The surface this antibody covers runs across a strand of its target, a bacterial endonuclease, onto the flanking helices and out toward the C-terminal tail.

Target sequence: MYYVYILRSGSNNKYYIGYTSDLNQRIKSHNSGRNKSTKVGIPWKVVHNEQFEDKKSAWLREKQIKDYKGGEAFKKLINGGVA

Starting antibody Fv: VH: EVQLLESGGGLVQPGGSLRLSCAASGFTFSDYSMNWVRQAPGKGLEWVSSIQAYSGYAYYADSLKGRFTISRDNSKNTLYLQMNSLRAEDTAVYYCARQERQSFDIWGQGTLVTVSS VL: QSVLTQPPSASGTPGQRVTISCTGTSSDILIYNYLSWYQQLPGTAPKLLIYGDNERPSGVPNRFSGSKSGTSASLAISGLRSEDFADYYCGTWDNILNRWVFGGGTRLEIK

The two are predicted to dock like this:
Amino acid sequence: MYYVYILRSGSNNKYYIGYTSDLNQRIKSHNSGRNKSTKVGIPWKVVHNEQFEDKKSAWLREKQIKDYKGGEAFKKLINGGVA
Amino acid sequence: EVQLLESGGGLVQPGGSLRLSCAASGFTFSDYSMNWVRQAPGKGLEWVSSIQAYSGYAYYADSLKGRFTISRDNSKNTLYLQMNSLRAEDTAVYYCARQERQSFDIWGQGTLVTVSS
Amino acid sequence: QSVLTQPPSASGTPGQRVTISCTGTSSDILIYNYLSWYQQLPGTAPKLLIYGDNERPSGVPNRFSGSKSGTSASLAISGLRSEDFADYYCGTWDNILNRWVFGGGTRLEIK
Repeated sequence: MYYVYILRSGSNNKYYIGYTSDLNQRIKSHNSGRNKSTKVGIPWKVVHNEQFEDKKSAWLREKQIKDYKGGEAFKKLINGGVA
Repeated sequence: EVQLLESGGGLVQPGGSLRLSCAASGFTFSDYSMNWVRQAPGKGLEWVSSIQAYSGYAYYADSLKGRFTISRDNSKNTLYLQMNSLRAEDTAVYYCARQERQSFDIWGQGTLVTVSS
Repeated sequence: QSVLTQPPSASGTPGQRVTISCTGTSSDILIYNYLSWYQQLPGTAPKLLIYGDNERPSGVPNRFSGSKSGTSASLAISGLRSEDFADYYCGTWDNILNRWVFGGGTRLEIK
């Protein structure tokens, strides 16, 4: 089982997009400072996740979400639709 | 206006089955993860099941022991809950809820399921 | 299943401020996930009051406010009114168990 996830930083309000086989462990890792790309943004909270049966589907979805480049499709995911 | 309307509740004997429907209107249904939440008489809210918007992946409360199946038909703007092997403890009002911003921002008015001999 | 703990009741008089607590039994659930609050008036469906720990949806008066620190969260209702008689639930996503969880609810009485 694989997860594509989006985190929001509580300190700088930036977003992080990733995928993992263990969402809880990965979130704890980001918040413990063991991941170089995310340690400046601690604390991190989950704003979105999607679950997939296989790694390739999760990887392709992560790439697709990154390709939104913070546009309307991305805002839809993190807000569940703009009012 | 954004609306959710549940239907399909009723009286059923233990071991029986029901299928609940939730008709959605006023928003792009396929963009939203959808949920069922139930409330037994005099009790609190209990989450039942979710189905994700993009992946279609479904989550279930452990208490269901595989007896319920959530599904959606995006072409009909409808969410479903197939309930099998019903028990007295499944007696509740069943709400349909839209998920937004890790919260349930729109709720239906609920449909009552009564499981009784 | 009491992952989120709320007092079963609270009370106040019109015009006063009341707070309702929601405490996570695991230190991680409220730290890594956003919390929401729901109001359920007698005989009605729940309604979203607070999302994202402390954000109000359109149409919710600013006398409702949320806060969260560590393993604990609070809903504050200022300027209490008779129509605030309701049950109040906190809710969040549990990343360990991959499920939504609600607190047991708090019945707010207006005296």

Every structure here is predicted, and every outcome is computed from those structures rather than measured. Numbering is sequential along each chain. Antibody residues are marked VH or VL, and unmarked residues belong to the target.

What happens on changing VH tyrosine 54 to arginine and VL tyrosine 32 to histidine? The first tyrosine touches Arg61 and hydrogen-bonds to Gln64, while the second lies against Ile27, Lys28 and Asn31. This design comes out behind the start in the prediction. It has no reliable modelled placement, so contacts cannot explain why.

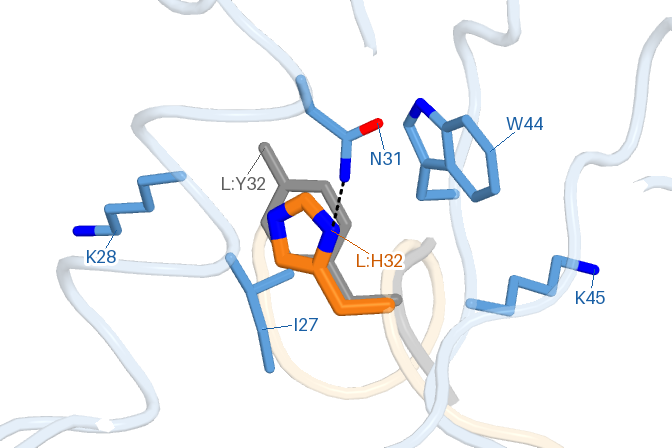
VL tyrosine 32 (old side chain, gray) to histidine (new, orange), with target residues including Ile27, Lys28 and Asn31 in blue. In every panel, a dashed line is a polar contact in that particular model; a bond that most other predictions lack is treated as absent in the text.

How about VH tyrosine 32 to leucine with VL asparagine 95 to leucine? The tyrosine covers Gly80 and Gly81, hydrogen-bonding to the Gly80 backbone, and the asparagine only grazes Leu23, Asn24, Ile27 and Val46. The modelled interface improves, making this the current lead. VH Leu32 still touches Gly80, and VL Leu95 settles against Leu23 and Val46. Covering that hydrophobic pair plausibly helps, though neither replacement is tested alone.

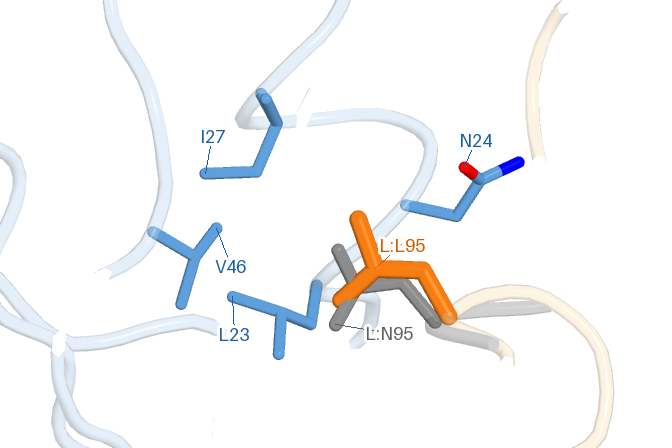
VL asparagine 95 to leucine, beside Leu23, Asn24, Ile27 and Val46.

What does VL tyrosine 32 to valine do? The ring spans Ile27, Lys28 and Asn31, and its backbone hydrogen-bonds to that of Val46. The replacement is predicted to be damaging. Valine keeps the backbone bond and Ile27, but seems too short to reach the rest.

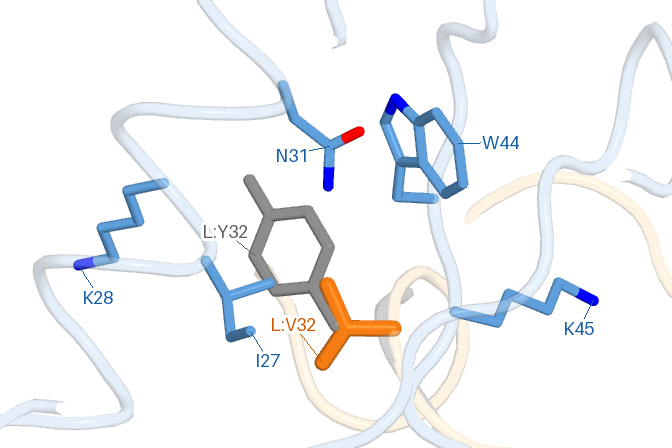
VL tyrosine 32 to valine, beside Ile27, Lys28 and Asn31.

And VL aspartate 28 to tyrosine, where the aspartate forms a salt bridge with Lys28? The modelled interface deteriorates. Tyrosine touches and hydrogen-bonds to the lysine, while VL Leu95 loses Leu23. A neutral hydrogen bond is probably a poor substitute for the charge pair.

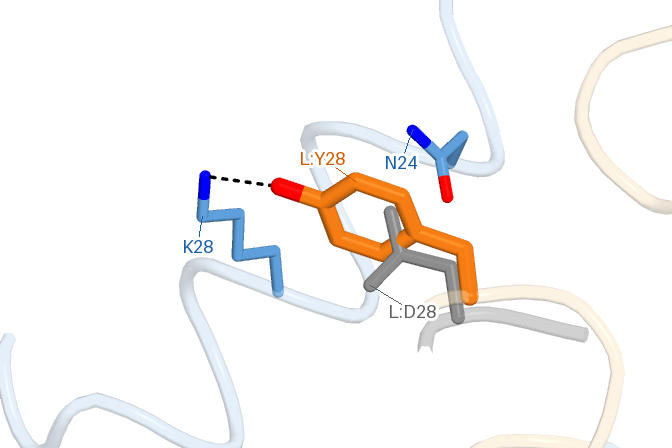
VL aspartate 28 to tyrosine, near Asn24 and Lys28.

What follows from VH glutamine 102 to glycine? The glutamine rests on Val47. Its removal is predicted to be tolerated, with no clear gain, so the current lead stays. Glycine merely brushes Asn79 and Gly81, suggesting that the Val47 contact contributes little here.

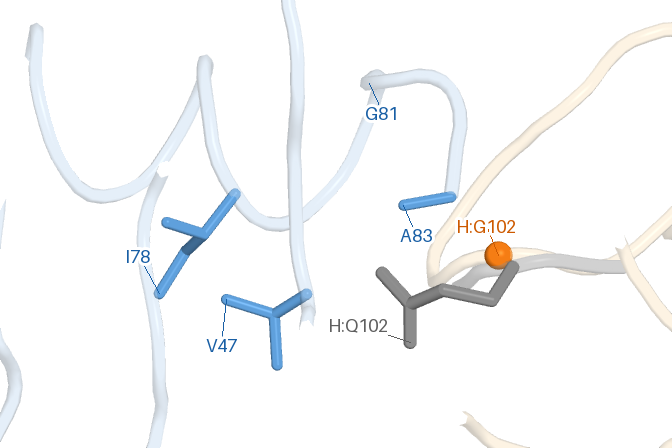
VH glutamine 102 to glycine, with Val47, Ile78 and Gly81.

How does VH leucine 32 to glutamate fare alongside VH tyrosine 54 to lysine? The leucine touches Gly80, and the tyrosine meets Glu50, Phe52, Arg61 and Gln64. In the prediction, the pair comes out behind. Glutamate hardly reaches Gly80, lysine retains only Arg61, and VH Tyr57 and VH Tyr59 lose their hydrogen bonds to Gln51. Losing the ring may unsettle its loop, though either replacement could be responsible.

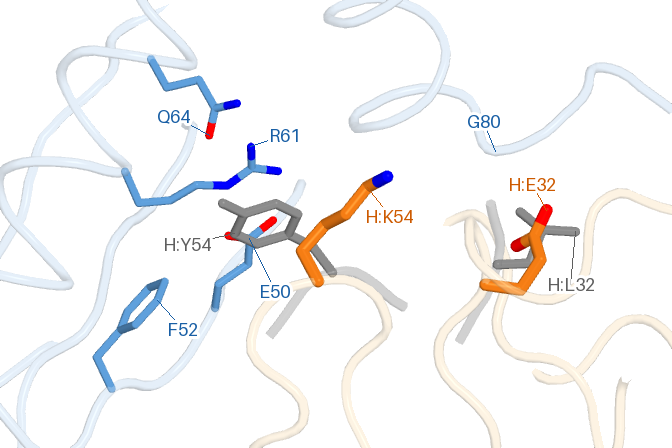
VH tyrosine 54 to lysine and VH leucine 32 to glutamate, with Phe52, Arg61, Gln64 and Gly80.

What about VL tyrosine 32 to histidine alone, at the contact with Ile27, Lys28 and Asn31? This is predicted to be damaging. Histidine adds a hydrogen bond to Asn31 but, like valine, loses Lys28. Reaching along that lysine may matter more than an extra polar contact.

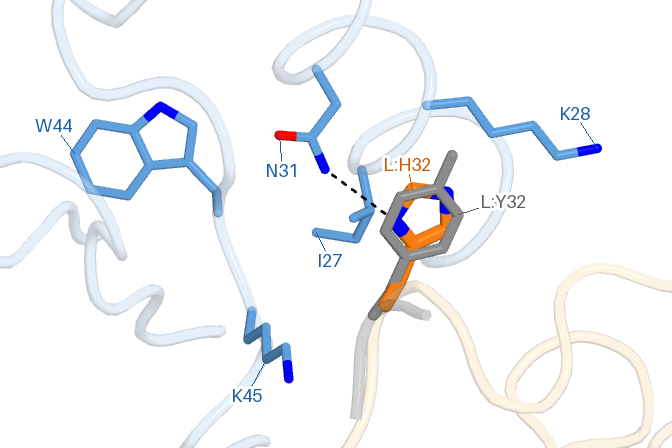
VL tyrosine 32 to histidine, beside Ile27, Lys28 and Asn31.

Where do VH tyrosine 57 to arginine and VL leucine 95 to lysine take the design? The tyrosine lies on Met1 and Gln51, hydrogen-bonding to the latter, and the leucine covers Leu23 and Val46. The design falls far behind in the prediction, with no dependable pose. A charge on that hydrophobic patch could be costly, as could the missing ring.

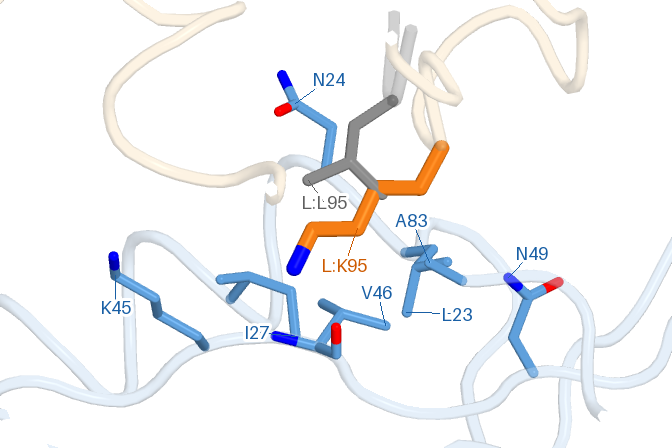
VL leucine 95 to lysine, laid onto the earlier design's pose near Leu23 and Val46.

What if the replacements are VH tyrosine 57 to leucine and VL tryptophan 93 to isoleucine? The tyrosine contacts Met1 and Gln51, whereas the tryptophan only skims Asn49. Together they are predicted to be severely damaging. The antibody's placement is again uncertain, leaving no contacts to show which aromatic is missed.

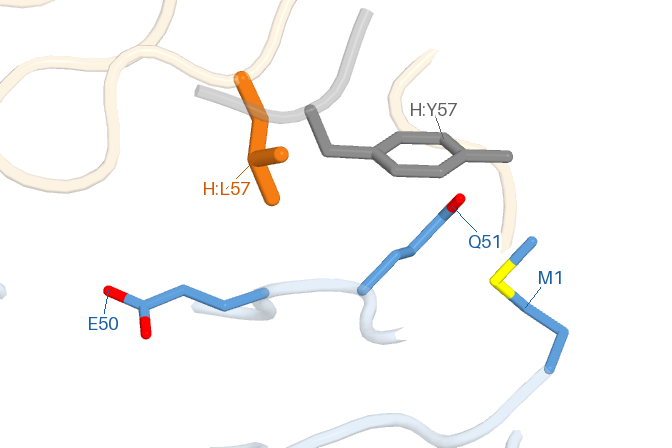
VH tyrosine 57 to leucine, near Met1, Glu50 and Gln51.

What comes of VH glutamate 100 to glycine, where the glutamate leans on Asn79? The modelled interface improves greatly, and this design becomes the current lead. Glycine itself scarcely meets the target, but VH Asp105 now contacts Gly81 and Val82 and hydrogen-bonds to the Val82 backbone. Removing a bulky, charged side chain probably lets the target's tail settle against the antibody.

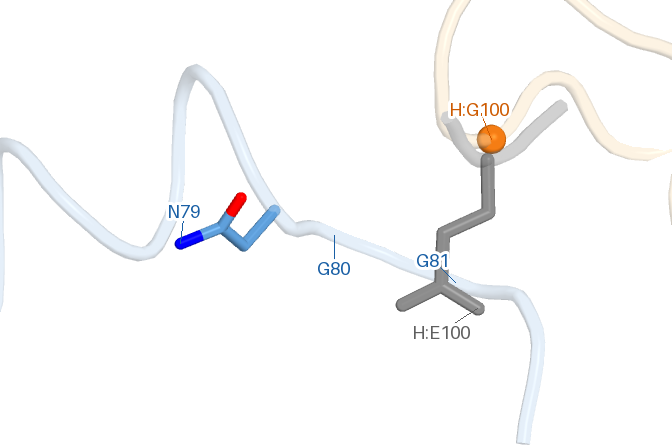
VH glutamate 100 to glycine, beside Asn79, Gly80 and Gly81.

How does VH tyrosine 54 to glutamate compare? The tyrosine sits against Phe52 and Arg61 and hydrogen-bonds to Gln64. The design comes out behind in the prediction. Glutamate reaches Arg61 and Leu77, but gives up Phe52 and Gln64 and lies close to Glu50, where like charges probably repel.

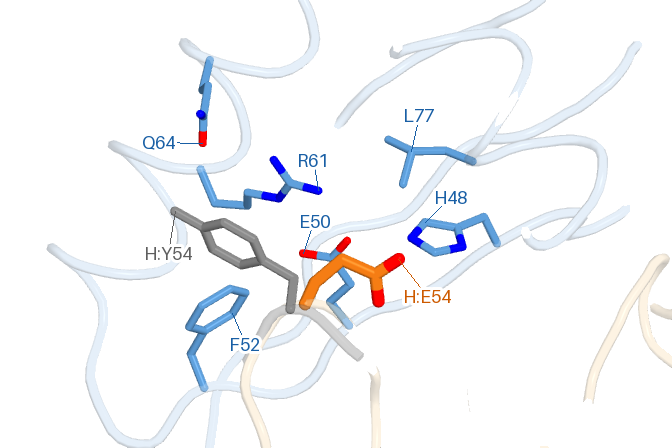
VH tyrosine 54 to glutamate, among Glu50, Phe52, Arg61 and Gln64.

And VH tyrosine 54 to tryptophan with VL aspartate 28 to tyrosine? The old residues engage Phe52, Arg61 and Gln64 at one site and Lys28 at the other. Here the modelled interface deteriorates. Tryptophan shifts to His48 and Glu50, the new tyrosine touches Lys28 without a salt bridge, and VH Arg101 loses tail contacts. The VL replacement, already unfavorable alone, may account for the result.

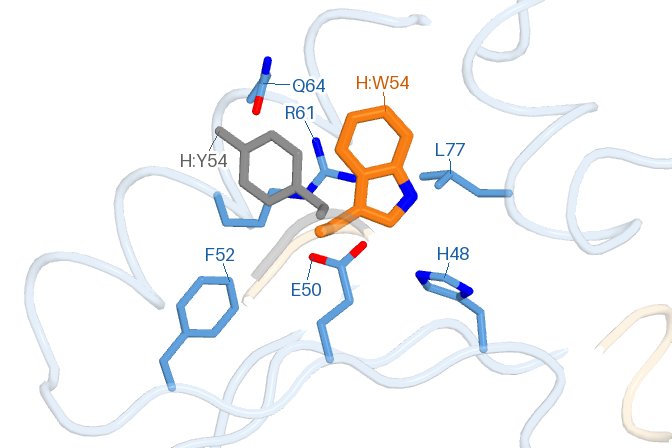
VH tyrosine 54 to tryptophan, among His48, Glu50, Phe52 and Arg61.

What does VH leucine 32 to glutamate do by itself, at the contact with Gly80? It is predicted to be damaging. Glutamate gains a hydrogen bond to the Gly81 backbone, but VH Arg101 and VH Asp105 lose some tail contacts. One new bond may not repay the cost of drawing a charge out of water.

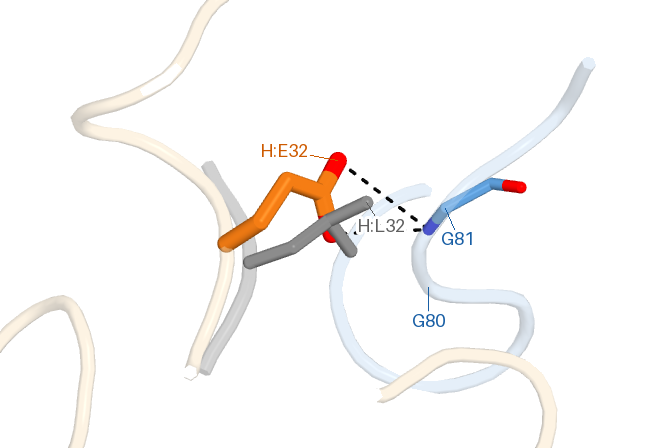
VH leucine 32 to glutamate, beside Gly80 and Gly81.

What of VL tyrosine 32 to phenylalanine plus VL proline 57 to leucine? The tyrosine covers Ile27, Lys28 and Asn31, and the proline touches Val82. The prediction puts this design behind. Phenylalanine preserves the tyrosine's contacts, while leucine finds no lasting partner. That points toward the proline replacement, though the missing hydroxyl cannot be ruled out.

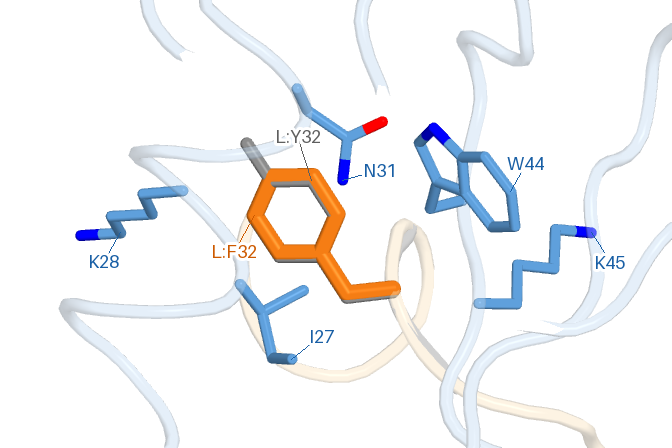
VL tyrosine 32 to phenylalanine, beside Ile27, Lys28 and Asn31.

How does the interface respond to VH glutamine 52 to glycine? The glutamine lies over Glu50 and hydrogen-bonds to the backbone of Asn49 and Gln51. The modelled interface deteriorates. Glycine makes no steady contact, suggesting that the amide helps fasten this loop to the strand.

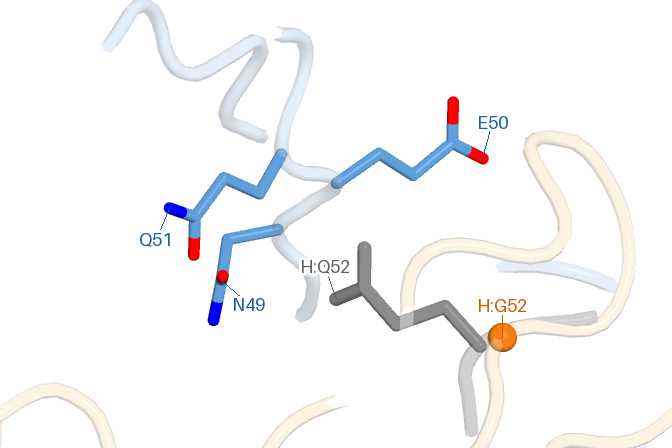
VH glutamine 52 to glycine, with Asn49, Glu50 and Gln51.

What happens with VH glycine 100 to serine and VL tyrosine 32 to tryptophan? The glycine just brushes the tail, and the tyrosine spans Ile27, Lys28 and Asn31. The combination is predicted to be damaging. Serine hydrogen-bonds to the Asn79 backbone while other tail contacts disappear, and tryptophan loses Lys28. Either larger side chain may fit less well.

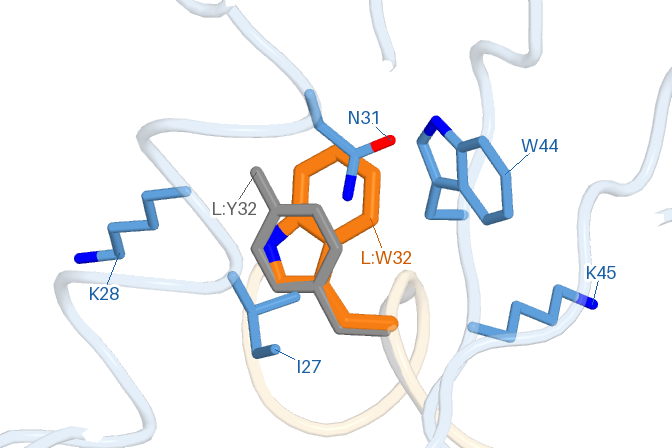
VL tyrosine 32 to tryptophan, beside Ile27, Lys28 and Asn31.

And VH serine 103 to glycine, where the serine only grazes Val82? The design comes out about level in the prediction, and the current lead stays. Glycine has no steady partner, and VH Arg101 and VH Asp105 lose some tail contacts. Those same contacts vanish in several designs that fall behind, so their loss alone probably does not explain those outcomes.

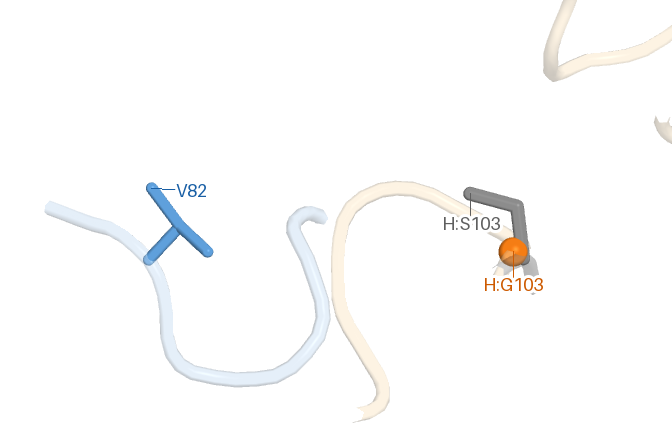
VH serine 103 to glycine, near Val82.

What results from VL aspartate 28 to asparagine with VL tryptophan 93 to glycine? The aspartate pairs with Lys28, and the tryptophan hardly reaches Asn49. The modelled interface deteriorates sharply. Neither new residue holds a target contact. Losing the salt bridge likely hurts, and the tryptophan may support the surrounding loops, but the two effects are not separated.

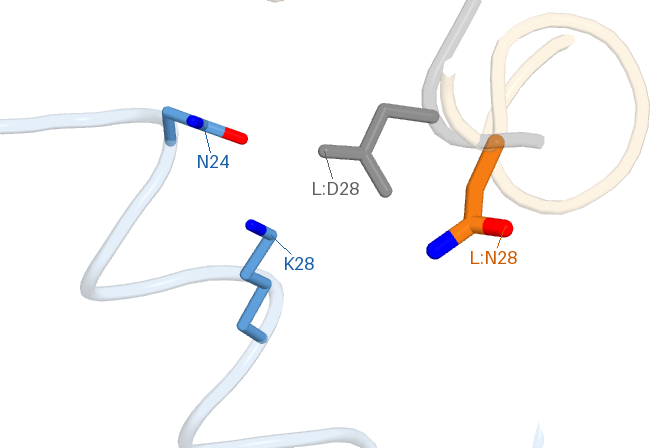
VL aspartate 28 to asparagine, near Asn24 and Lys28.

The best design overall carries VH tyrosine 32 to leucine, VL asparagine 95 to leucine and VH glutamate 100 to glycine. It comes out far ahead of the start in the prediction, with a confidently modelled interface.

Final sequence: VH: EVQLLESGGGLVQPGGSLRLSCAASGFTFSDLSMNWVRQAPGKGLEWVSSIQAYSGYAYYADSLKGRFTISRDNSKNTLYLQMNSLRAEDTAVYYCARQGRQSFDIWGQGTLVTVSS VL: QSVLTQPPSASGTPGQRVTISCTGTSSDILIYNYLSWYQQLPGTAPKLLIYGDNERPSGVPNRFSGSKSGTSASLAISGLRSEDFADYYCGTWDLILNRWVFGGGTRLEIK

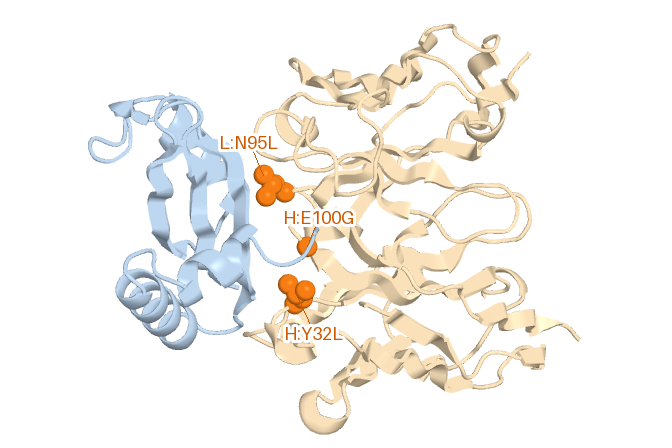
The whole final complex, with the target pale blue, the antibody pale orange and side chains that differ from the start as orange spheres.

Against this target, the predictions favor room for the tail. Glycine at VH 100 brings the clearest gain, with VH Arg101, VH Asp105 and VL Pro57 holding the tail around it. They also favor, as a pair, leucine at VL 95 over Leu23 and Val46 and leucine at VH 32 beside Gly80.

On the helix bearing Lys28, they favor aspartate at VL 28 for the salt bridge and tyrosine at VL 32 for its reach. Along the strand, they favor glutamine at VH 52 for backbone hydrogen bonds and tyrosine at VH 54 against Phe52 and Arg61. VH Tyr57 and VL Trp93 also look worth keeping, though that evidence comes only from paired replacements. The predictions argue against glutamate at VH 32, 54 or 100, smaller side chains at VL 32, and trading broad packing or a salt bridge for a single new hydrogen bond.